# An antibody Fv against phosphoserine transaminase

The Fv covers a basic patch on an ecdysozoan phosphoserine transaminase, where a protruding loop and its flanking strands lie beside a proline-lined hollow.

Target: MEKQSADKSKFLYDTITGSNNFYSCPIDENVRSRINVPFRVGGPNGNEELEAKFLEEAEKLNMFQLKGHRSVGGIRASLYNAVTLDDVNLLVKFMNEFLKQYG

Starting Fv: VH: QVQLQESGPGLVKPSETLSVTCTVSGGSVSSENYIWGWIRQPPGKGLEWIGSINHDLFAGYNPSLKSRVTISVDTSKNQFSLKLSSVTAADTAVYYCARSPIEDDEETNYDYALGFDHWGQGTLVTVSS VL: DIQMTQSPSTLSASVGDSVTITCRASQSISSYLAWYQQKPGKAPKLLIYKASNLQSGVPSRFSGSGSGTEFTLTISSLQPDDFATYYCQQLYSSPYTFGQGTKLEIK

The predicted pose of the binder on its target:
Amino acid sequence: MEKQSADKSKFLYDTITGSNNFYSCPIDENVRSRINVPFRVGGPNGNEELEAKFLEEAEKLNMFQLKGHRSVGGIRASLYNAVTLDDVNLLVKFMNEFLKQYG
Amino acid sequence: QVQLQESGPGLVKPSETLSVTCTVSGGSVSSENYIWGWIRQPPGKGLEWIGSINHDLFAGYNPSLKSRVTISVDTSKNQFSLKLSSVTAADTAVYYCARSPIEDDEETNYDYALGFDHWGQGTLVTVSS
Amino acid sequence: DIQMTQSPSTLSASVGDSVTITCRASQSISSYLAWYQQKPGKAPKLLIYKASNLQSGVPSRFSGSGSGTEFTLTISSLQPDDFATYYCQQLYSSPYTFGQGTKLEIK
């Protein structure tokens, strides 16, 4: 369980850090959660219009592990036990396609 | 029984950085159920929201102050702080820290703040030579 | 930015009266509006959240209504303790703007 949780989060964080700052995580690597992955879309300070578009398109693909924060912006991905490695791979694929289309 | 208390210097010189810290007791600054905000009020004037920060350390700021303002959290001390750089006399105000619960919206994949339900007593910061 | 406009700026009324304060948003804020009471030298006190929900510990003579762009705070059967300044605040979209305030003066 702990190894699979680490593998899920690693795929997602690697996607974020490999995005040339299109995605960004505000949490230092040493204290990052393996379950709750916060990130911005559209640069380090985030673009709320792109974040809204991201959530809208993800919902159409039935990716319900994602939540926005209207108060401060940003997106949170929740990688709880029911979220499989395959679910994470689908999310990563979506993130790469979104980057290609809007990056 | 959450309580918030502001602390910081009451006098700041023009062009320097204003710094106020909010100490939280009876609750956790790291709670995912709340956002933590700074609101100010110039003497005899209305309220102005400065910014807020959540448990993921995402911060939102008033665009009128955006380049000059930083909000940060110190979880080890259960505190959150405001820094406002390059101050002028226009920044003289009572500075309040406050907490708002957040709630998931039933129609969207967003959460929203409901309203600041607990406030500190406020601290006056005067910008003067 | 969403501008919040309160009316009236000052309101005079007698103990026992009912009064209404209005708050207009420059664009729809759904129901994400809060009302606050502030007395001189004190922090604001939350009265109403999400337009119509009474905050715990607030007397039932306070009520809120509205959605979209038009909101009201009603205080029925005014008490001496209700002399204060009242603010609305939208929490729909950053920045979380306040109205300019309404000073309620009791005759």

Structures and outcomes here are all computed rather than measured, with binding labels resting on how predicted interfaces score. Numbering is sequential along each chain. Antibody residues carry HC (heavy) or LC (light), and bare residues are the target's.

CDR-H3 follows K67 to R70, CDR-L3 meets the loop at R70 and S71, and CDR-H2 covers the hollow around P38. Each variant is made from and compared with the working design, the best so far.

## HC H55Y

This CDR-H2 histidine lies against R76 and hydrogen-bonds to it. Think of the mutation as neutral for predicted binding. Tyrosine loses the bond but touches both H69 and R76, probably an even trade, and is not kept.

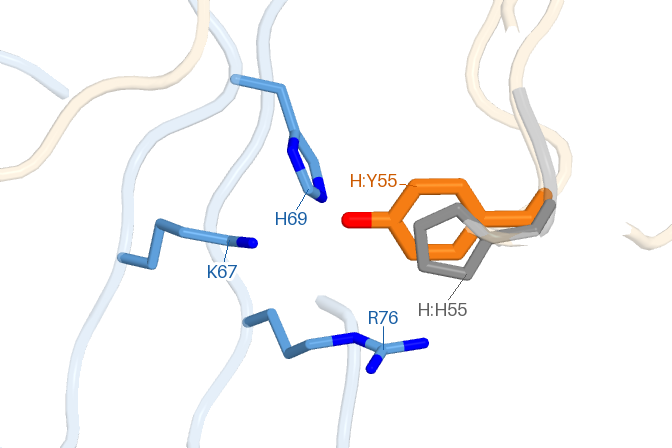
HC H55Y near K67, H69 and R76, with the old side chain gray, the new one orange and the target blue. The close-ups each come from a single predicted structure, whose polar contacts are dashed; a bond that most other predictions lack is treated as absent in the text.

## HC D56T + HC D111N

Both aspartates hydrogen-bond to H69. HC D56 also touches P38, while HC D111 pairs its backbone with G68 and R70. After these mutations, predicted affinity is level with the working design, which stands. Asparagine preserves its predecessor's bonds, apparently needing no charge for them, and threonine exchanges H69 for I27.

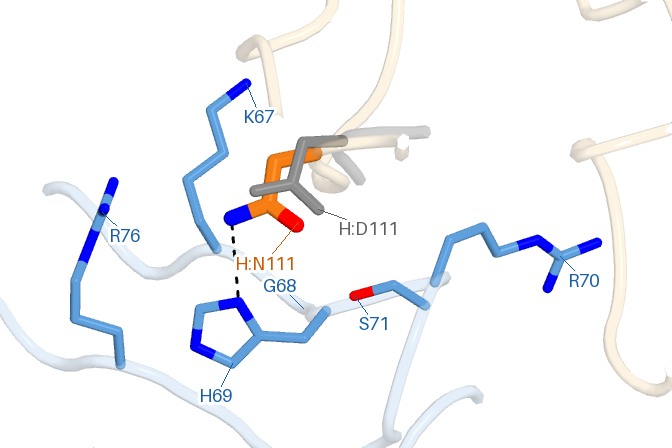
HC D111N beside K67 through S71 and R76.

## HC D111S + LC Y92K

HC D111 holds the G68–R70 stretch, and LC Y92 bonds to R70 through its backbone. The pair makes predicted binding weaker and is dropped. The complex cannot be modelled reliably, so any cause is conjecture, though serine may be too short to reach H69.

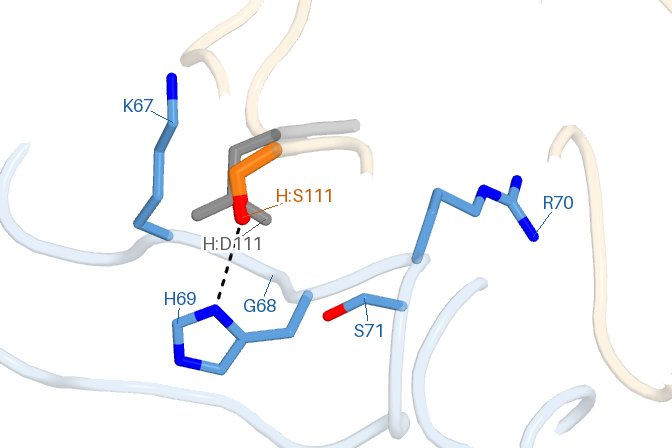
HC D111S beside K67 through S71.

## HC H55Y + LC Y92D

The old residues hydrogen-bond to R76 and R70, respectively. Scoring this pair suggests better predicted binding, and it becomes the working design. HC Y55 again touches H69 and R76, while LC D92 forms a salt bridge with R70 and HC D111 gains one with K67. Since HC H55Y alone is neutral, the aspartate probably contributes, at least in this setting.

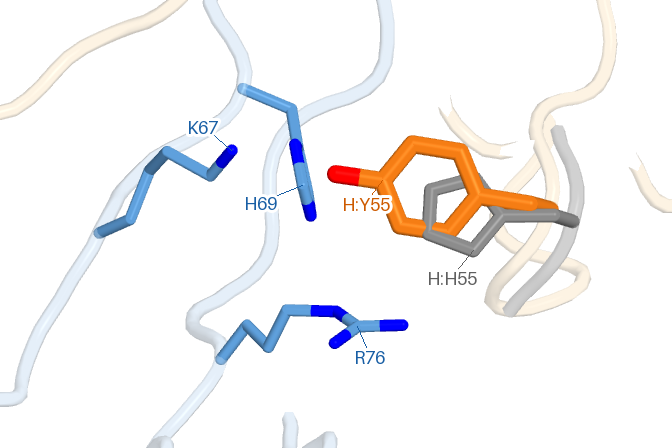
HC H55Y with K67, H69 and R76.

## HC Y55L + HC F58W

HC Y55 rests on H69 and R76, and HC F58 fills the hollow between P26, P38–R40 and G74. The predicted outcome is a large loss of binding, so neither is kept. No trustworthy arrangement emerges. Tryptophan may overfill the hollow, but leucine could also be responsible.

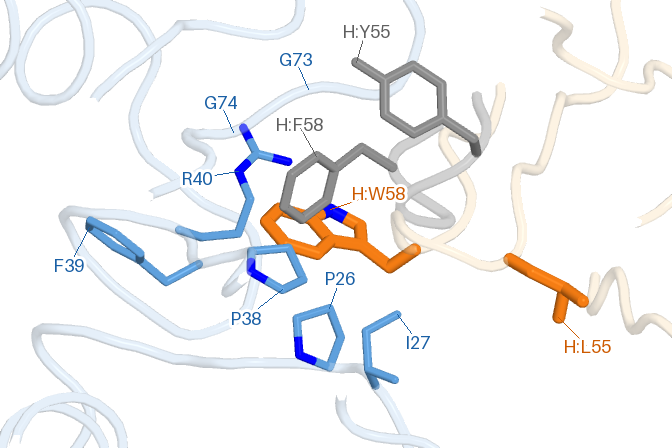
HC F58W + HC Y55L, with P26, I27, P38–R40, G73 and G74.

## HC Y110V + LC Y96R

HC Y110 spans L55 and G68–R70, while LC Y96 touches S71. Think of this pair as a predicted upgrade to binding, and both go forward. Valine retains only G68 and R70. Arginine forms a salt bridge with E48 and bonds to the R70 backbone, while HC N109 gains a bond to the L66 backbone. Polar gains may offset lost packing, but neither mutation can be credited alone.

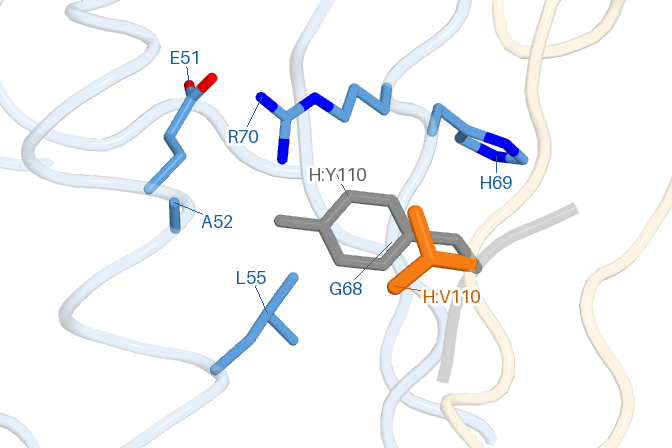
HC Y110V near E51, A52, L55 and G68–R70.

## HC N109D + HC D111E

HC N109 contacts L66–G68, and HC D111 makes a hydrogen-bond network from G68 to S71. After these mutations, the model shows a loss in affinity, and both are discarded. HC D109 keeps only G68, and HC E111 loses some bonds to the R70 and S71 backbone. Aspartate lacks the amide donor, and glutamate is probably too long.

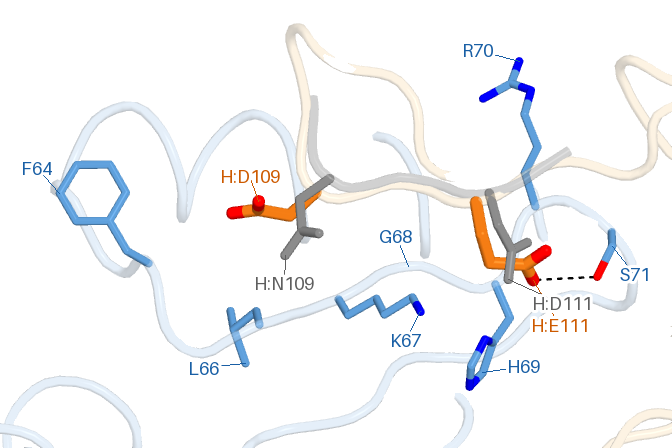
HC D111E + HC N109D beside F64 and L66 through S71.

## HC S52E + HC Y61I

These CDR-H2 residues only graze V72 and N45, respectively. The pair makes modelled binding weaker and is set aside. Glutamate bonds to S71, and isoleucine makes no lasting contact. HC I35 loses S71 and HC D111 loses a bond to the R70 backbone, so the glutamate may disturb its neighbours.

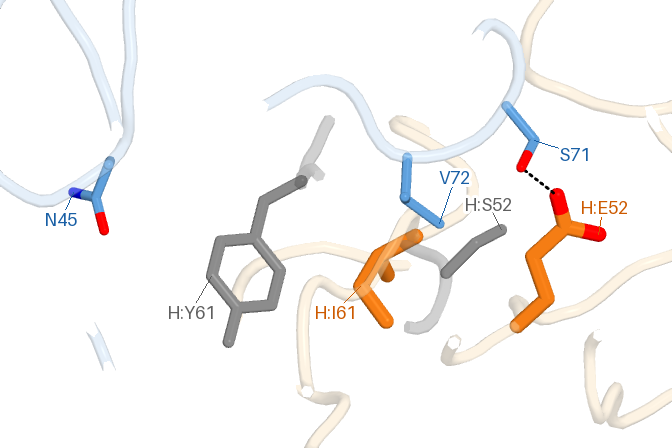
HC S52E + HC Y61I, with N45, S71 and V72.

## HC I35F + HC F58Y

HC I35, in CDR-H1, lies against S71 and V72, and HC F58 occupies the hollow. Scoring suggests much poorer predicted binding, and the working design stands. The model finds no dependable placement. Both side chains grow, so crowding at either site is plausible.

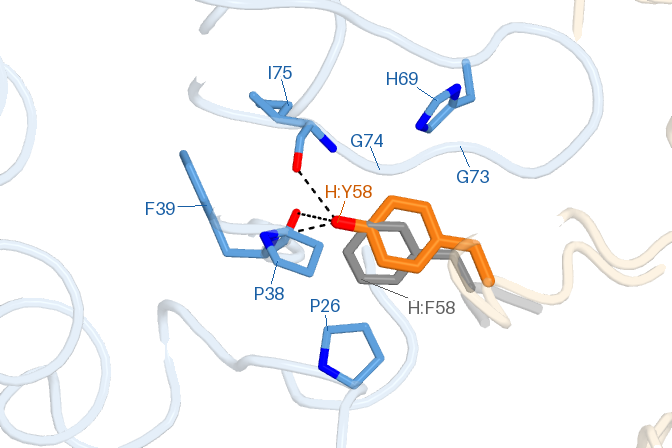
HC F58Y among P26, P38, F39, H69 and G73–I75.

## HC A59S + HC A113I

HC A59 brushes R40 and V72, while HC A113, in CDR-H3, sits against S71. The predicted outcome is a large loss of binding, and both are dropped. Local contacts hardly change, but LC S94 and LC R96 lose their bonds to E48. Isoleucine's bulk may shift the adjoining light chain.

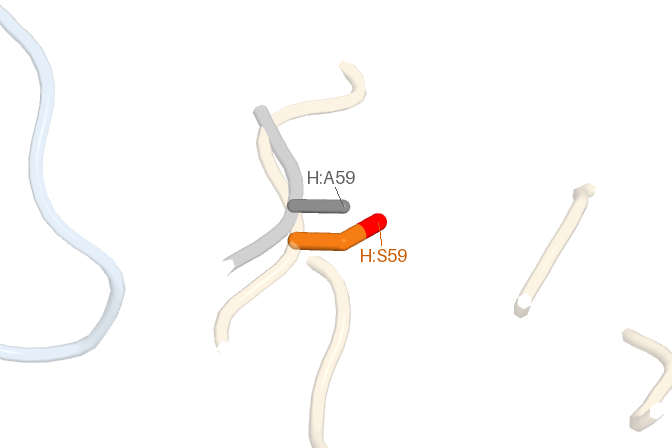
HC A59S, with no target residue close enough to draw.

## HC D111N + LC D92R

HC D111 binds along K67–S71, and LC D92 forms a salt bridge with R70. Think of this pair as neutral for predicted binding, and it is not adopted. Asparagine retains most hydrogen bonds. LC R92 keeps the backbone bond to R70 but brings like charges together. The contacts do not explain this tolerance, which suggests the salt bridge is dispensable here.

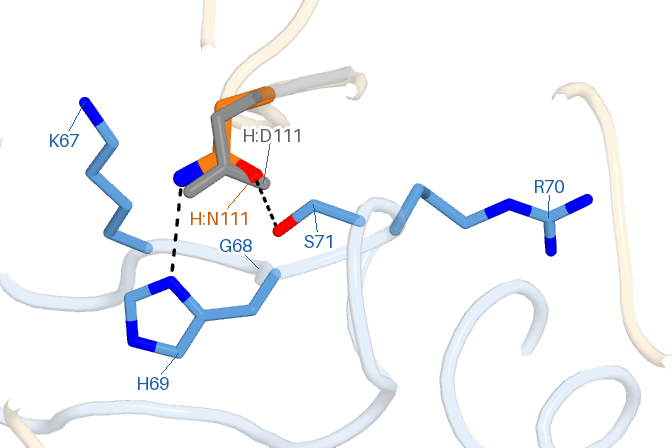
HC D111N alongside K67 through S71.

## LC S93T

This CDR-L3 serine only skims E48 and R70. After the mutation, predicted affinity matches the working design, so serine stays. Threonine just reaches E48, and its extra methyl probably finds little to do.

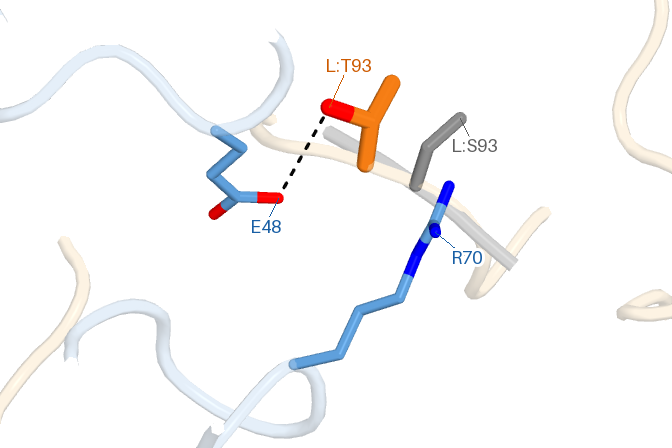
LC S93T near E48 and R70.

## HC F58H + HC V110Y

HC F58 sits in the hollow, and HC V110 touches G68 and R70. Together the mutations make predicted binding stronger, and both are kept. Histidine retains the ring contacts, adds H69 and V72, and hydrogen-bonds to the I75 backbone. The restored tyrosine regains L55 and H69. A compact polar ring seems to suit the hollow, though either mutation could supply the gain.

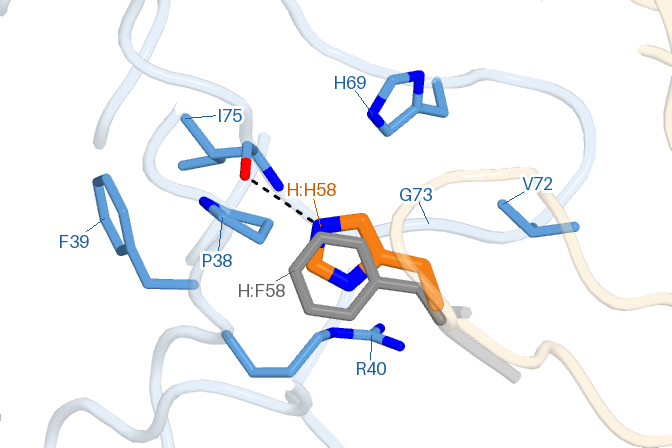
HC F58H among P38–R40, H69, V72, G73 and I75.

## HC D104W + HC A113V

HC D104 forms a salt bridge with K67, and HC A113 lightly meets S71. Scoring suggests far poorer predicted binding, so the pair is discarded. The modelled complex is too uncertain to read. Tryptophan cannot preserve the charge pair, and valine may crowd the loop.

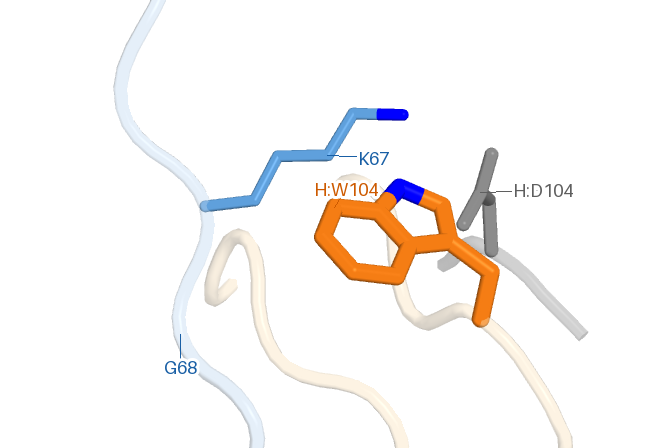
HC D104W near K67 and G68.

## HC L57T + HC A113D

HC L57 rests on I27, while HC A113 lies at the edge of S71. The predicted outcome is a large loss of binding, and neither goes forward. Threonine only grazes P26 and I27, aspartate presses against H69, and HC H58 loses H69. Reduced hydrophobic contact may contribute, as may enlarging HC A113, a feature shared with the other steep losses involving that position.

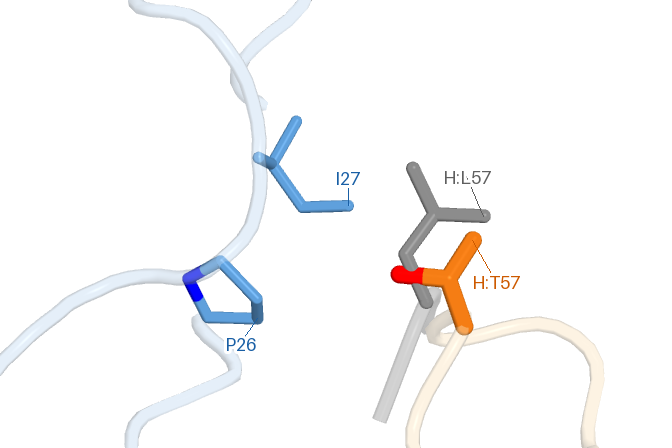
HC L57T near P26 and I27.

## LC R96L

This arginine forms a salt bridge with E48, bonds to the R70 and S71 backbone, and touches V72. Think of the mutation as an upgrade to predicted binding, and it joins the working design. Leucine touches only S71, but LC D92 and LC S94 gain backbone bonds to R70. A shorter, uncharged side chain probably lets CDR-L3 settle against the loop.

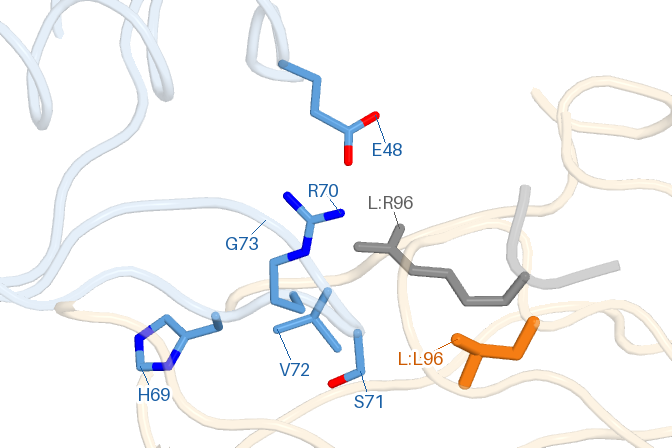
LC R96L with E48 and H69 through G73.

## HC D104G + HC Y112R

HC D104 pairs with K67, and HC Y112 lies along R70. After these mutations, predicted affinity falls, and the working design stands. Glycine makes no lasting contact, arginine puts positive charge beside R70, and HC D111 loses its bond to H69. Both mutations plausibly worsen the match to this basic patch.

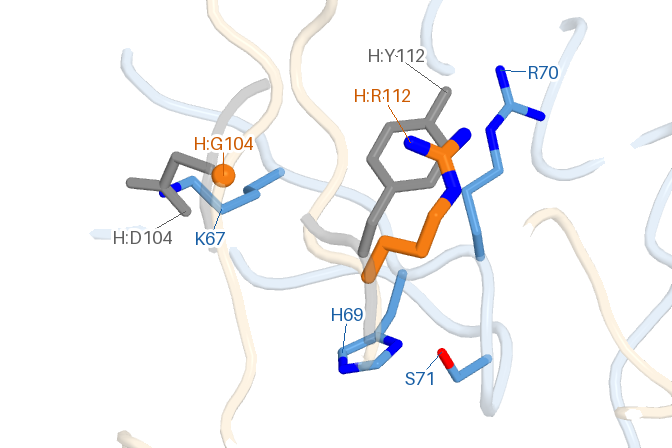
HC Y112R + HC D104G, with K67 and H69–S71.

## HC E32D + HC Y112G

HC E32, in CDR-H1, forms a salt bridge with R76, while HC Y112 flanks R70. The pair makes predicted binding much weaker and is dropped. The shorter aspartate no longer holds R76, glycine only brushes H69–S71, and LC D92 loses its salt bridge. The tyrosine may help position R70, although neither mutation is isolated.

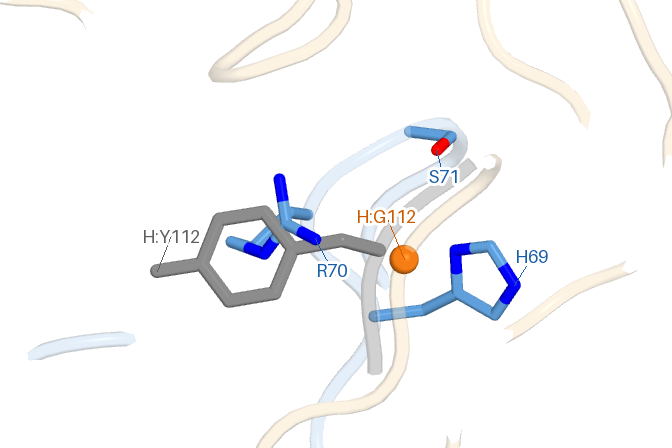
HC Y112G beside H69, R70 and S71.

## What this target wants

The best design carries HC H55Y + HC F58H + LC Y92D + LC Y96L. It has a confidently modelled interface and far better predicted binding than the start.

Final Fv: VH: QVQLQESGPGLVKPSETLSVTCTVSGGSVSSENYIWGWIRQPPGKGLEWIGSINYDLHAGYNPSLKSRVTISVDTSKNQFSLKLSSVTAADTAVYYCARSPIEDDEETNYDYALGFDHWGQGTLVTVSS VL: DIQMTQSPSTLSASVGDSVTITCRASQSISSYLAWYQQKPGKAPKLLIYKASNLQSGVPSRFSGSGSGTEFTLTISSLQPDDFATYYCQQLDSSPLTFGQGTKLEIK

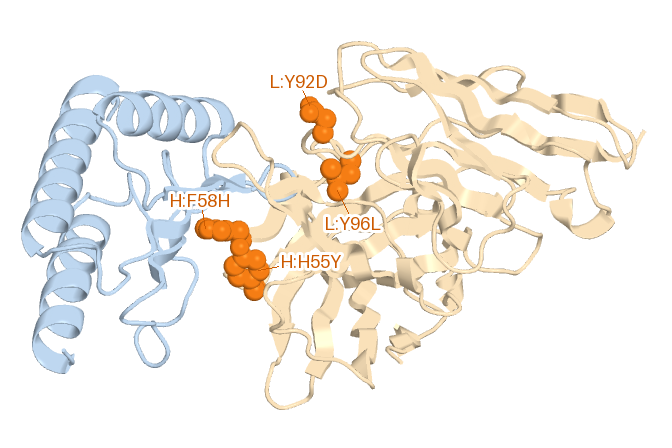
The final complex, with the target pale blue, the Fv pale orange and side chains that differ from the start as orange spheres.

The predictions favor a CDR-H3 whose backbone pairs with G68 and R70, with aspartate or asparagine at HC 111 bonding to H69. Tyrosines at HC 110 and HC 112 provide packing, although valine also serves at HC 110. Acids at HC 32, HC 56, HC 104 and LC 92 complement R76, K67 and R70, though those at HC 56 and LC 92 appear replaceable.

Around the hollow, the predictions favor a compact ring at HC 58, with leucine at HC 57 against I27. At LC 96, leucine is preferred to arginine, the clearest gain from a single mutation.

They argue against larger rings at HC 58, anything bigger than alanine at HC 113, and removing HC D104 or HC Y112. These warnings all come from paired mutations, so individual blame remains an inference.